Biochemist: This site asks a binder to do two jobs at once. Basic arginines lie close to acidic side chains, so a charge that suits one neighbour may repel the next. Beside them are greasy and aromatic side chains, which reward nonpolar cover, and strand residues whose backbone can hydrogen-bond. The target is a YdgH/BhsA/McbA-like domain protein from Serratia marcescens, and the binder is an antibody Fv.
Target sequence: MKFKVILITLGLFSASAFSAQEITRSEIHQYNKTGNVSISSFRGSFDGALNELRNKVSNKGGEYYRVSSLATSGDSSHWSGTAVIYEKK
Starting heavy and light chains: VH: EVKLLESGPGLVAPSESLSITCTISGFSLTSHGVSWIRQPPGKGLEWLGVIRSSGSKDFNSLFKSRLSITRDNSKSQVFLEMDSLQTDDTAMYYCAKLYSSIYFDYWGQGTSVTVSS VL: EIVMTQSPKFMSTSIGDRVNITCKATQNVGIYLTWYQQKPGQSPQALIFLASNRATGVPARFTGSGSGTDFTLTINNVKSEDLADYFCLQLDDLPPTFGSGTKLEIK

Here is the predicted structure of the unmutated complex.
């Protein structure tokens, strides 16, 4: 029995293999909006919060995204934010 | 510790070419992009262009015909080349680390370039 | 391209004062606005990114506010080490563009 299917499955399950890509505003005209994701009171660092938004996009099957809001309430350890999901035209 | 260091010629004659090397440490060029920015004496900052972690490039349209940005990932170096320099190209030239298409989080100390006969 | 207009161009202030520096964009840039400090003879250093988030090591007396087209950097309780040029940057759209700058002098 060859492990070909297992390797393909592992590649498909890897978040890093299918991580969504952030796009800039100048690129948006090449894309259609397909949805959004949000985080609310996410405990962690800025890098952690940004990564959580990216992971939520990937989990919805999104390939492209742009952060529309990301901030703390002055706490610096609890983040709320939103990202818009895009697909190529 | 993230560091960037520019190395350039200092003095360039008009109509000649400029080459500047940005040597980086503390991050990989395959993980983060590097932008080139200049600051003419007594003036504001001007963005010149970027090479991203993917190797994709963008240039300021005002300079695009004269600019080339390349890199050597194994040597942790990014190269800026600019042709046909004139006196108004006199500036401090910086390389800067691009953080996730959001901002430039680390800057080199800059290298001064004077274009004079 | 998106033009970033800063005001004031120059400001002379005293230690302990509160200073406001504004940056206005010709187009909506959302939250993609960064404030930089450039001390004499030094390269720029990030103060505030994504309009309101302090970069690592930046004192709490620096705060950023605004979104869209109007942004403010506030320096509370100005100190002598705050003598610098201050610039905004938008990186919402290419090309990235910087504000014209504000020179802060301490009396």
């Amino acid at each position: 029995m060859k492990f070909k299917v297992i390797l393909i499955t592992l590649g498909l399950f890897s978040a890093s293999a299918f991580s969504a890509q952030e796009i800039t505003r100048s690129e948006i005209h090449q894309y259609n909006k397909t949805g959004n994701v949000s985080i609310s009171s996410f405990r962690g660092s800025f890098d952690g919060a940004l990564n959580e938004l990216r992971n939520k996009v990937s989990n919805k099957g999104g390939e492209y995204y742009r952060v529309s809001s990301l901030a703390t309430s002055g706490d610096s350890s609890h983040w709320s934010g939103t990202a818009v999901i895009y697909e190529k035209k | 510790e993230v560091k960037l260091l520019e190395s350039g010629p200092g003095l360039v004659a008009p109509s000649e070419s400029l080459s500047i090397t940005c040597t980086i440490s503390g991050f990989s060029l395959t993980s983060h992009g590097v932008s080139w920015i200049r600051q003419p004496p007594g003036k504001g900052l001007e963005w010149l262009g970027v090479i991203r972690s993917s190797g994709s490039k963008d240039f300021n349209s005002l300079f695009k015909s004269r600019l080339s940005i390349t890199r050597d990932n194994s040597k942790s170096q990014v190269f800026l080349e600019m042709d046909s320099l004139q006196t108004d190209d006199t500036a401090m030239y910086y390389c800067a680390k691009l953080y996730s298409s959001i901002y430039f989080d680390y800057w080199g100390q800059g290298t001064s370039v004077t274009v004079s006969s | 391209e998106i033009v970033m207009t800063q005001s004031p161009k120059f400001m002379s202030t005293s230690i302990g004062d509160r200073v406001n520096i504004t940056c206005k964009a010709t187009q909506n840039v959302g939250i993609y606005l960064t404030w930089y400090q450039q001390k004499p003879g030094q390269s720029p250093q990030a103060l505030i990114f994504l309009a309101s988030n302090r970069a690592t090591g930046v004192p709490a007396r620096f705060t950023g506010s605004g979104s869209g087209t109007d942004f403010t950097l506030t320096i509370n309780n100005v100190k002598s080490e705050d003598l610098a040029d201050y610039f905004c940057l938008q990186l919402d759209d290419l090309p990235p563009t910087f504000g014209s700058g504000t020179k802060l002098e301490i009396k």

Structural biologist: Every structure and outcome here is computed; what we discuss are predicted shifts in binding, and nobody has measured them. H: and L: mark the binder's chains, numbered straight along each sequence, and residues without a prefix belong to the target. The acids include Glu22, Glu27 and Asp47, the arginines are Arg25 and Arg66, and Phe46, Leu50 and Trp79 supply nonpolar surface.

Biochemist: The first trial makes four changes: H:isoleucine 102 to valine in CDR-H3, L:isoleucine 31 to tyrosine and L:tyrosine 32 to phenylalanine in CDR-L1, and L:aspartate 92 to asparagine in CDR-L3. The starting design has no dependable docked arrangement, so the old contacts are unknown. Would swapping the reference for this variant improve our hit against the target?

Structural biologist: No, a predicted setback, so the starting design remains the reference. The variant has no trustworthy placement either. One possible cost is the lost negative charge at L:92, since this site contains arginines, but four changes together can't be separated.

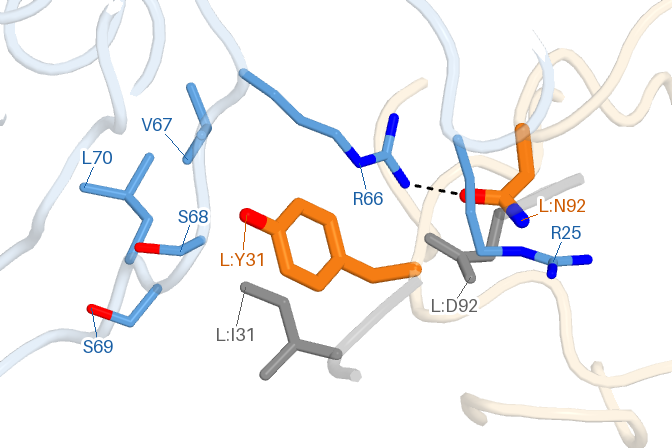
Close-up of L:aspartate 92 to asparagine and L:isoleucine 31 to tyrosine, old side chains gray and new ones orange, with target residues Arg25, Arg66, Val67, Ser68, Ser69 and Leu70 in blue. In every panel, a dashed line is a polar contact in that particular model; the text counts only contacts that most of the models share.

Biochemist: The next trial combines H:tyrosine 99 to phenylalanine in CDR-H3, L:tyrosine 32 to asparagine in CDR-L1, L:phenylalanine 49 to tryptophan in the framework, and L:asparagine 53 to alanine in CDR-L2. The reference's contacts are still unresolved. Can the set be regarded as beneficial for engagement of the target?

Structural biologist: No, it is predicted to be detrimental, and the reference stands. Again the new contacts can't be read reliably. Three of the changes remove a polar group or an aromatic ring, which may matter, but the blame can't be assigned.

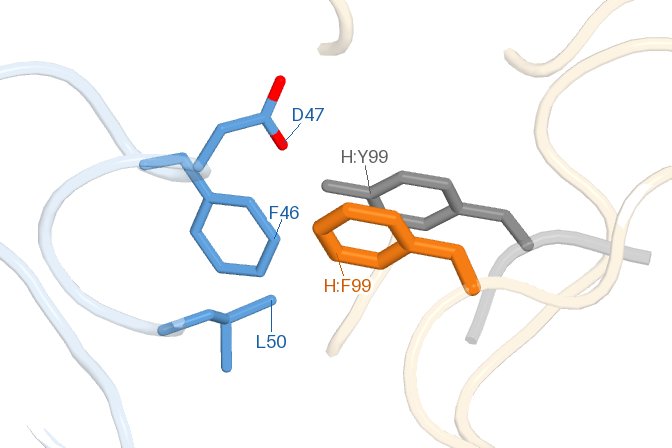
Close-up of H:tyrosine 99 to phenylalanine, with target residues Phe46, Asp47 and Leu50.

Biochemist: Now a single change, L:tyrosine 32 to phenylalanine in CDR-L1. It keeps the ring and drops the hydroxyl, and what the tyrosine touched is not yet clear. Tighter or looser binding?

Structural biologist: Looser, by prediction, so the tyrosine stays in the reference. With no reliable pose, the contacts don't explain it. Because only the hydroxyl is gone, the likely inference is that this polar group is useful.

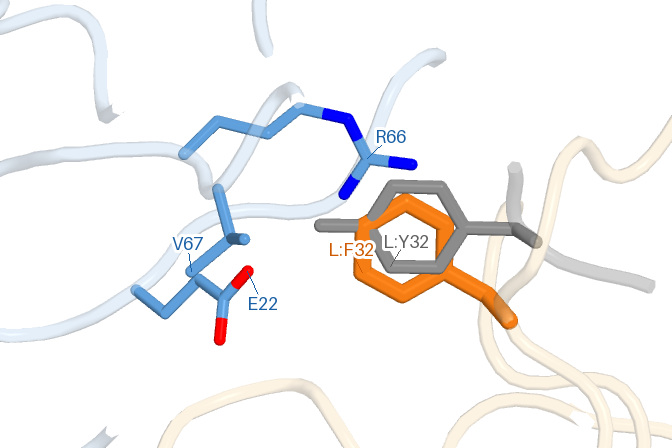
Close-up of L:tyrosine 32 to phenylalanine, with target residues Glu22, Arg66 and Val67.

Biochemist: Two CDR-H3 and CDR-L3 positions change next: H:tyrosine 99 to glutamate and L:aspartate 92 to glutamine. Neither old residue has a settled contact. Would this variant improve on the reference?

Structural biologist: No, a setback is predicted, and the reference is unchanged. The new contacts are unresolved too. One change adds a negative charge and the other removes one; either could be unhelpful on a surface that mixes acids and arginines.

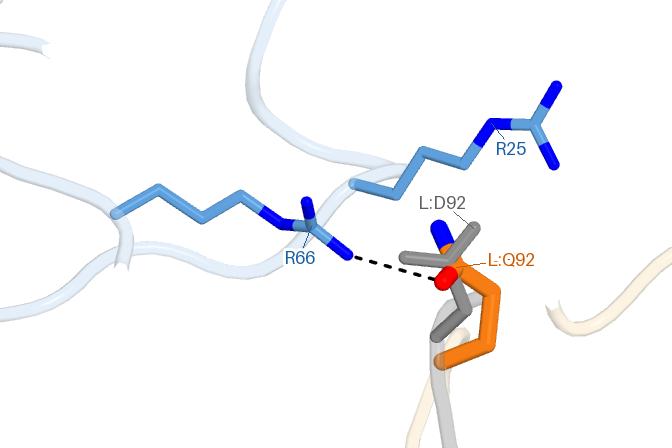
Close-up of L:aspartate 92 to glutamine, with target residues Arg25 and Arg66.

Biochemist: This trial stays in the light chain: glutamine 27 to alanine and tyrosine 32 to phenylalanine in CDR-L1, then aspartate 92 to asparagine and leucine 94 to phenylalanine in CDR-L3, so L:27, L:32, L:92 and L:94. Old contacts remain uncertain. Is the combination beneficial?

Structural biologist: No, the prediction is detrimental, and the reference holds. No dependable new contacts emerge. The loss of the hydroxyl at L:32 was unfavorable by itself, so it may contribute here, but the other three shares are unknown.

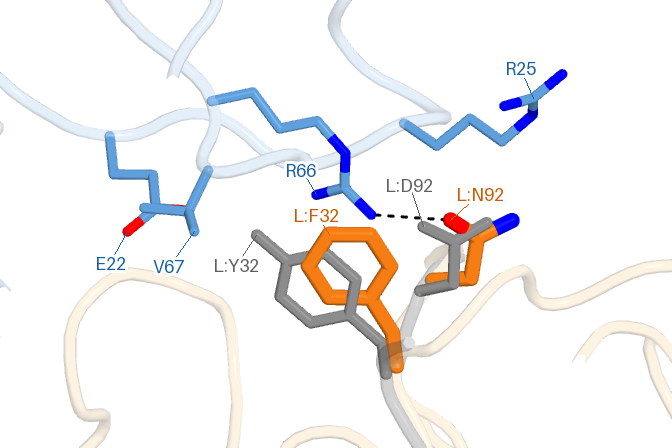
Close-up of L:aspartate 92 to asparagine and L:tyrosine 32 to phenylalanine, with target residues Glu22, Arg25, Arg66 and Val67.

Biochemist: Next come H:serine 100 to asparagine in CDR-H3 and L:aspartate 92 to tyrosine in CDR-L3, both from positions whose contacts are still unclear. Tighter or looser?

Structural biologist: Looser, as modelled, and the reference stays put. There is still no pose to interpret. Tyrosine is bulkier than aspartate and uncharged, so it may serve poorly near arginines, though the asparagine could also be at fault.

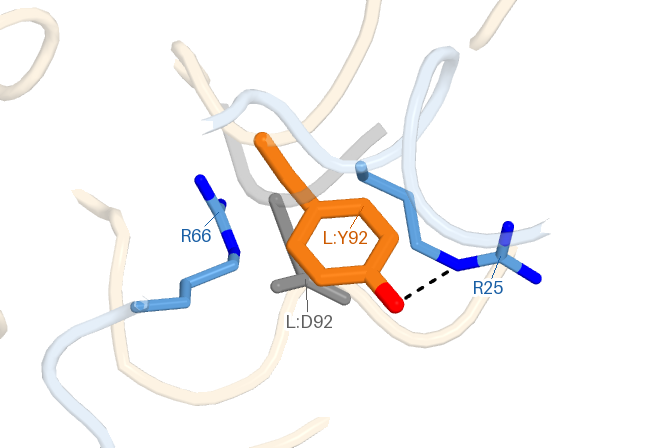
Close-up of L:aspartate 92 to tyrosine, with target residues Arg25 and Arg66.

Biochemist: Now H:serine 101 to leucine in CDR-H3 is paired with L:serine 52 to threonine in CDR-L2. The reference gives no reliable contacts for either serine. Would the swap improve our hit?

Structural biologist: Yes, a large predicted improvement, and this variant becomes the new reference. It also brings a dependable pose. H:Leu101 lies against Glu22, Ile23 and Thr24, while L:Thr52 only grazes Ala71. The leucine's larger nonpolar surface is the likelier source of the gain, although the two changes weren't tested apart.

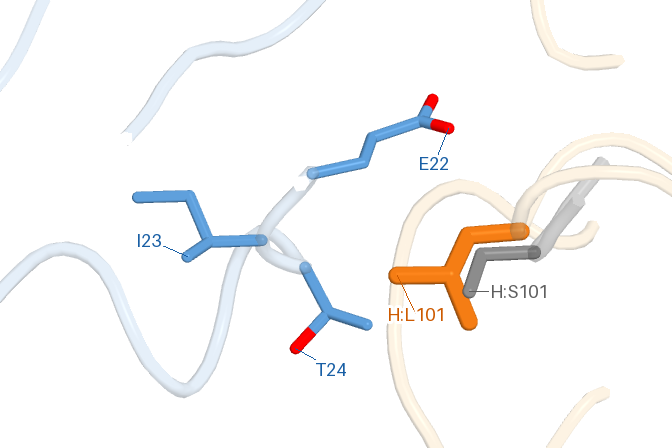
Close-up of H:serine 101 to leucine, with target residues Glu22, Ile23 and Thr24.

Biochemist: From that reference, one trial makes H:leucine 101 to arginine and L:tyrosine 32 to methionine. The leucine covers Glu22, Ile23 and Thr24. The tyrosine lies against Arg66 and Val67, and its side chain hydrogen-bonds to the backbone of Val67. Beneficial or not?

Structural biologist: Detrimental, and predicted to be strongly so; the reference is kept. The dependable pose disappears, so there are no new contacts to cite. The pair gives up a nonpolar contact and a polar aromatic one, and either loss could matter.

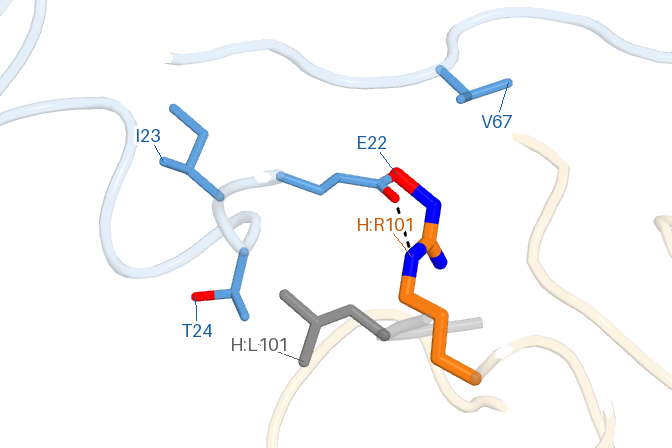
Close-up of H:leucine 101 to arginine, with target residues Glu22, Ile23, Thr24 and Val67.

Biochemist: L:glycine 30 to glutamate, in CDR-L1, comes alone. The glycine has no steady contact with the target. Tighter or looser?

Structural biologist: Neither, really: the predicted ranking is about the same, so the glycine remains in the reference. The glutamate does form salt bridges with Arg25 and Arg66, but the backbone of L:Asn28 loses its hydrogen bond to Arg25. That loss may offset the new charge pairing.

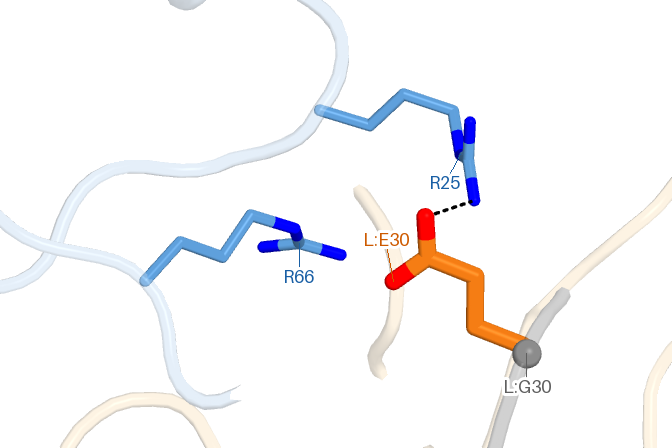
Close-up of L:glycine 30 to glutamate, with target residues Arg25 and Arg66.

Biochemist: H:tyrosine 99 to methionine, in CDR-H3, is next. The tyrosine rests on Phe46 and Leu50 and hydrogen-bonds to Asp47. Would methionine improve on the reference?

Structural biologist: Yes, a predicted improvement, and methionine is carried forward. It touches Phe46 and Asp47, giving up Leu50 and the hydrogen bond, while the backbone of H:Leu101 gains one to Glu22. Methionine's nonpolar side chain plausibly suits Phe46, but the contacts only partly explain the gain.

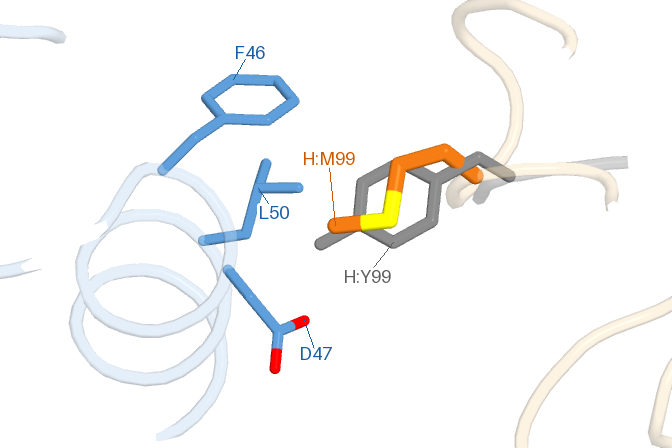
Close-up of H:tyrosine 99 to methionine, with target residues Phe46, Asp47 and Leu50.

Biochemist: Beside it, H:serine 100 to glycine removes a side chain that hydrogen-bonds to Glu22. Can that be beneficial?

Structural biologist: Yes, it is predicted to be beneficial, and the glycine joins the reference. It makes only slight contact with Glu22 and Leu50, but H:Tyr103 now rests against Phe46. Perhaps the smaller residue lets the loop settle better, with the aromatic contact outweighing the lost hydrogen bond.

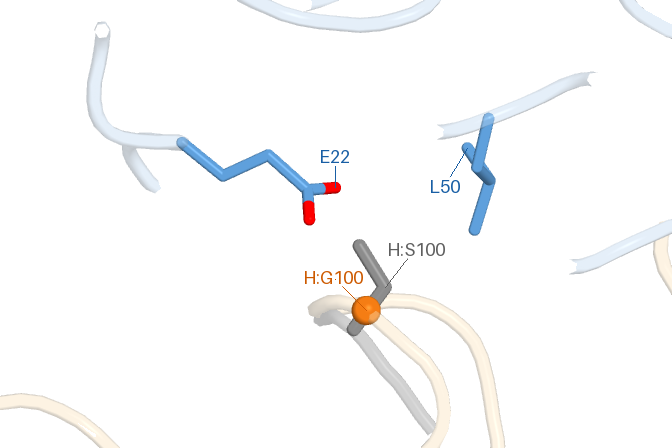
Close-up of H:serine 100 to glycine, with target residues Glu22 and Leu50.

Biochemist: Back to CDR-L1, with L:tyrosine 32 to glutamine alone. The tyrosine sits on Arg66 and hydrogen-bonds through its side chain to the backbone of Val67. Tighter or looser?

Structural biologist: Much looser, by prediction, so the tyrosine stays. Glutamine merely brushes Val67. Some contacts appear elsewhere, including a hydrogen bond from H:Arg52 to the backbone of Glu22, but L:Asn53 loses its hold on Leu70 and Ala71, and L:Asp92 loses a backbone hydrogen bond with Arg25. Glutamine is polar but has no aromatic ring, which probably explains part of the cost.

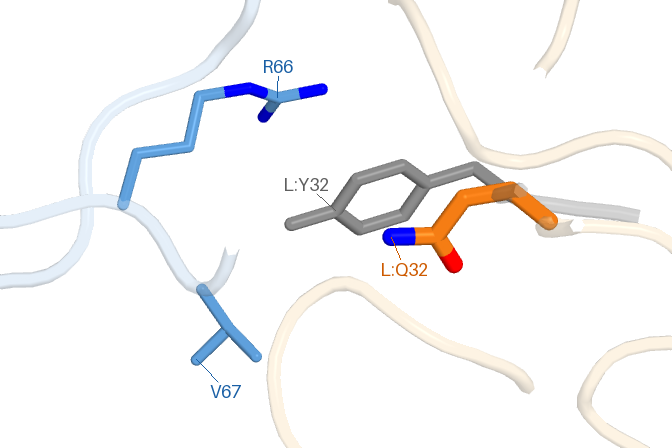
Close-up of L:tyrosine 32 to glutamine, with target residues Arg66 and Val67.

Biochemist: Four changes arrive together: H:histidine 32 to tyrosine in CDR-H1, L:glycine 30 to glutamate in CDR-L1, L:alanine 51 to isoleucine in CDR-L2, and L:aspartate 93 to serine in CDR-L3. The histidine grazes Asp47; the glycine and alanine touch nothing steadily; the aspartate contacts Arg25 and hydrogen-bonds to Ser26. Would this variant improve our hit?

Structural biologist: Yes, a predicted improvement, and all four enter the reference. H:Tyr32 hydrogen-bonds to Asp47, and L:Glu30 forms salt bridges with Arg25 and Arg66. L:Ile51 still has no steady contact, and L:Ser93 touches Arg25 and Ser26 only lightly. L:Ile31 also reaches Val67 and Ser68. The new polar and charged pairings may help, but the credit belongs to the set, especially as the glutamate alone was neutral in an earlier reference.

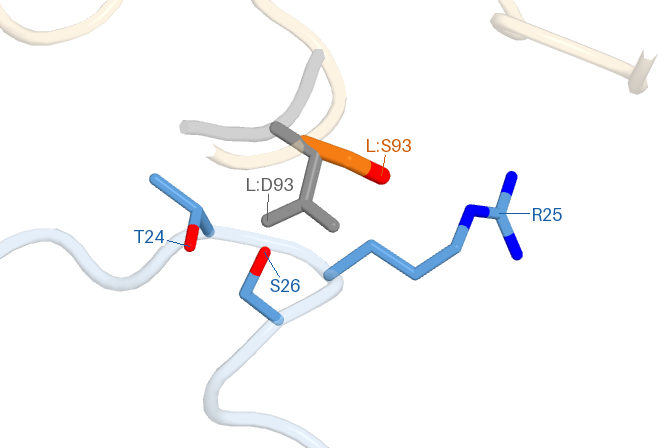
Close-up of L:aspartate 93 to serine, with target residues Thr24, Arg25 and Ser26.

Biochemist: Now L:tyrosine 32 to valine comes with L:asparagine 53 to lysine. The tyrosine still holds Arg66 and the Val67 backbone. The asparagine hydrogen-bonds to the backbone of Leu70 and Thr72 and lies against Ala71 and Trp79. Is the pair beneficial?

Structural biologist: No, it is predicted to be strongly detrimental, and the reference stands. The valine has no steady contact. The lysine keeps Thr72 and Trp79 but loses Leu70 and Ala71, and L:Ile31 and L:Phe49 lose contacts too. Valine has neither ring nor hydroxyl, a likely part of the cost; the lysine's share is unresolved.

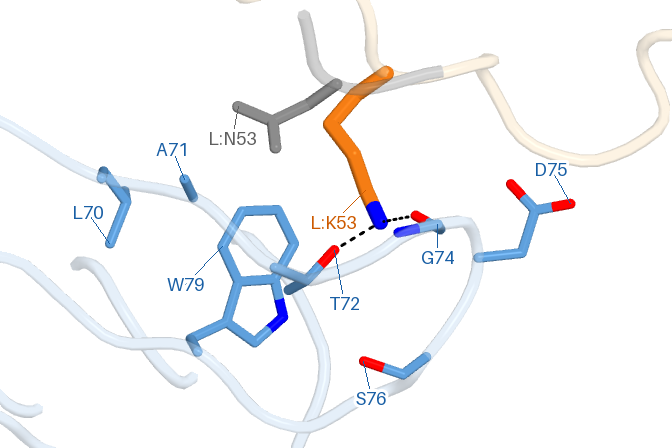
Close-up of L:asparagine 53 to lysine, with target residues Leu70, Ala71, Thr72, Gly74, Asp75, Ser76 and Trp79.

Biochemist: L:asparagine 53 to tyrosine tests that CDR-L2 position alone, against the same backbone hydrogen bonds and the same contacts with Ala71 and Trp79. Tighter or looser?

Structural biologist: Looser, by prediction, so asparagine is retained. The tyrosine touches Ala71, Thr72 and Trp79 and hydrogen-bonds to the Thr72 backbone, but the Leu70 bond is gone. L:Ile31 loses Val67 and Ser68, and L:Phe49 loses Trp79. The bulkier ring probably fits less well here, despite new heavy-chain hydrogen bonds to Glu22 and Gln21.

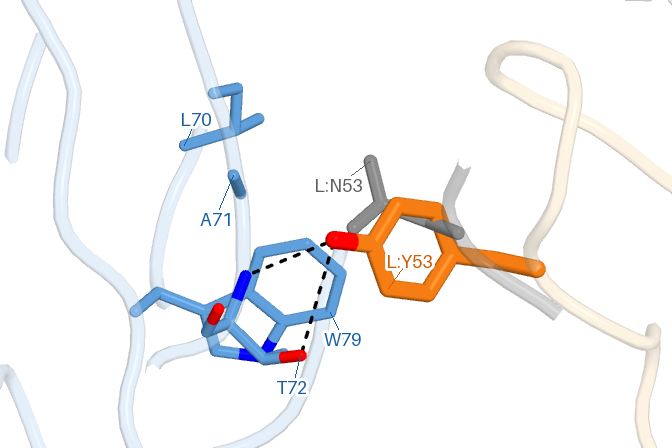
Close-up of L:asparagine 53 to tyrosine, with target residues Leu70, Ala71, Thr72 and Trp79.

Biochemist: So which design leads overall?

Structural biologist: The four-change variant with H:Tyr32, L:Glu30, L:Ile51 and L:Ser93, built on H:Met99, H:Gly100, H:Leu101 and L:Thr52. It is predicted to be far better than the start, with a confident modelled interface.
Final heavy and light chains: VH: EVKLLESGPGLVAPSESLSITCTISGFSLTSYGVSWIRQPPGKGLEWLGVIRSSGSKDFNSLFKSRLSITRDNSKSQVFLEMDSLQTDDTAMYYCAKLMGLIYFDYWGQGTSVTVSS VL: EIVMTQSPKFMSTSIGDRVNITCKATQNVEIYLTWYQQKPGQSPQALIFLITNRATGVPARFTGSGSGTDFTLTINNVKSEDLADYFCLQLDSLPPTFGSGTKLEIK

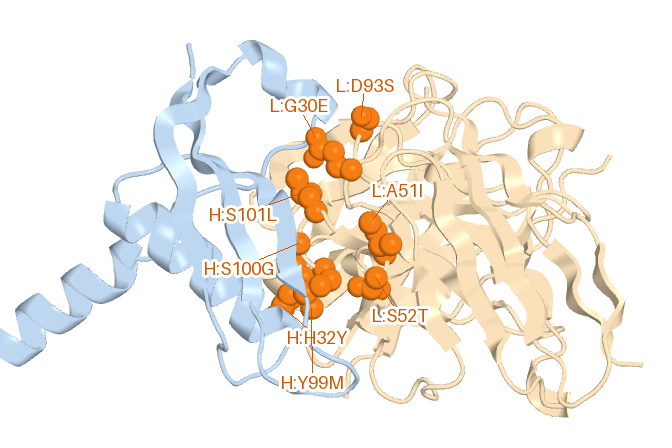
The whole final complex, with the target pale blue, the binder pale orange, and the side chains that differ from the start shown as orange spheres.

Biochemist: What, then, does this target want from a binder?

Structural biologist: The predictions favor a nonpolar CDR-H3 tip. H:Leu101 covers Glu22 and Ile23, and H:Met99 meets Phe46 and Asp47. Methionine is the best supported choice at H:99, since it won alone; phenylalanine and glutamate lost only in mixed sets. Glycine is favored at H:100. Arginine at H:101 looks risky, though it was tried only alongside a change at L:32.

Biochemist: And the light chain?

Structural biologist: L:Tyr32 is the clearest lesson. Phenylalanine and glutamine each lost alone, and asparagine, methionine and valine lost in combinations, so the predictions favor both ring and hydroxyl. At L:53, asparagine's small polar side chain reaches the backbone of Leu70 and Thr72. Tyrosine lost there alone, while alanine and lysine lost in company.

Biochemist: What about charge?

Structural biologist: Put acids near Arg25 and Arg66. L:Asp92 bridges both, and every set that replaced it fell, though never in isolation. L:Glu30 does the same, but its benefit is unproven because it was neutral alone. On the acidic side, H:Arg52 pairs with Glu27 and H:Tyr32 hydrogen-bonds to Asp47; neither contribution was isolated. Avoid trading a well-placed polar group for bulk, or a nonpolar contact for charge, without checking which neighbours it will meet.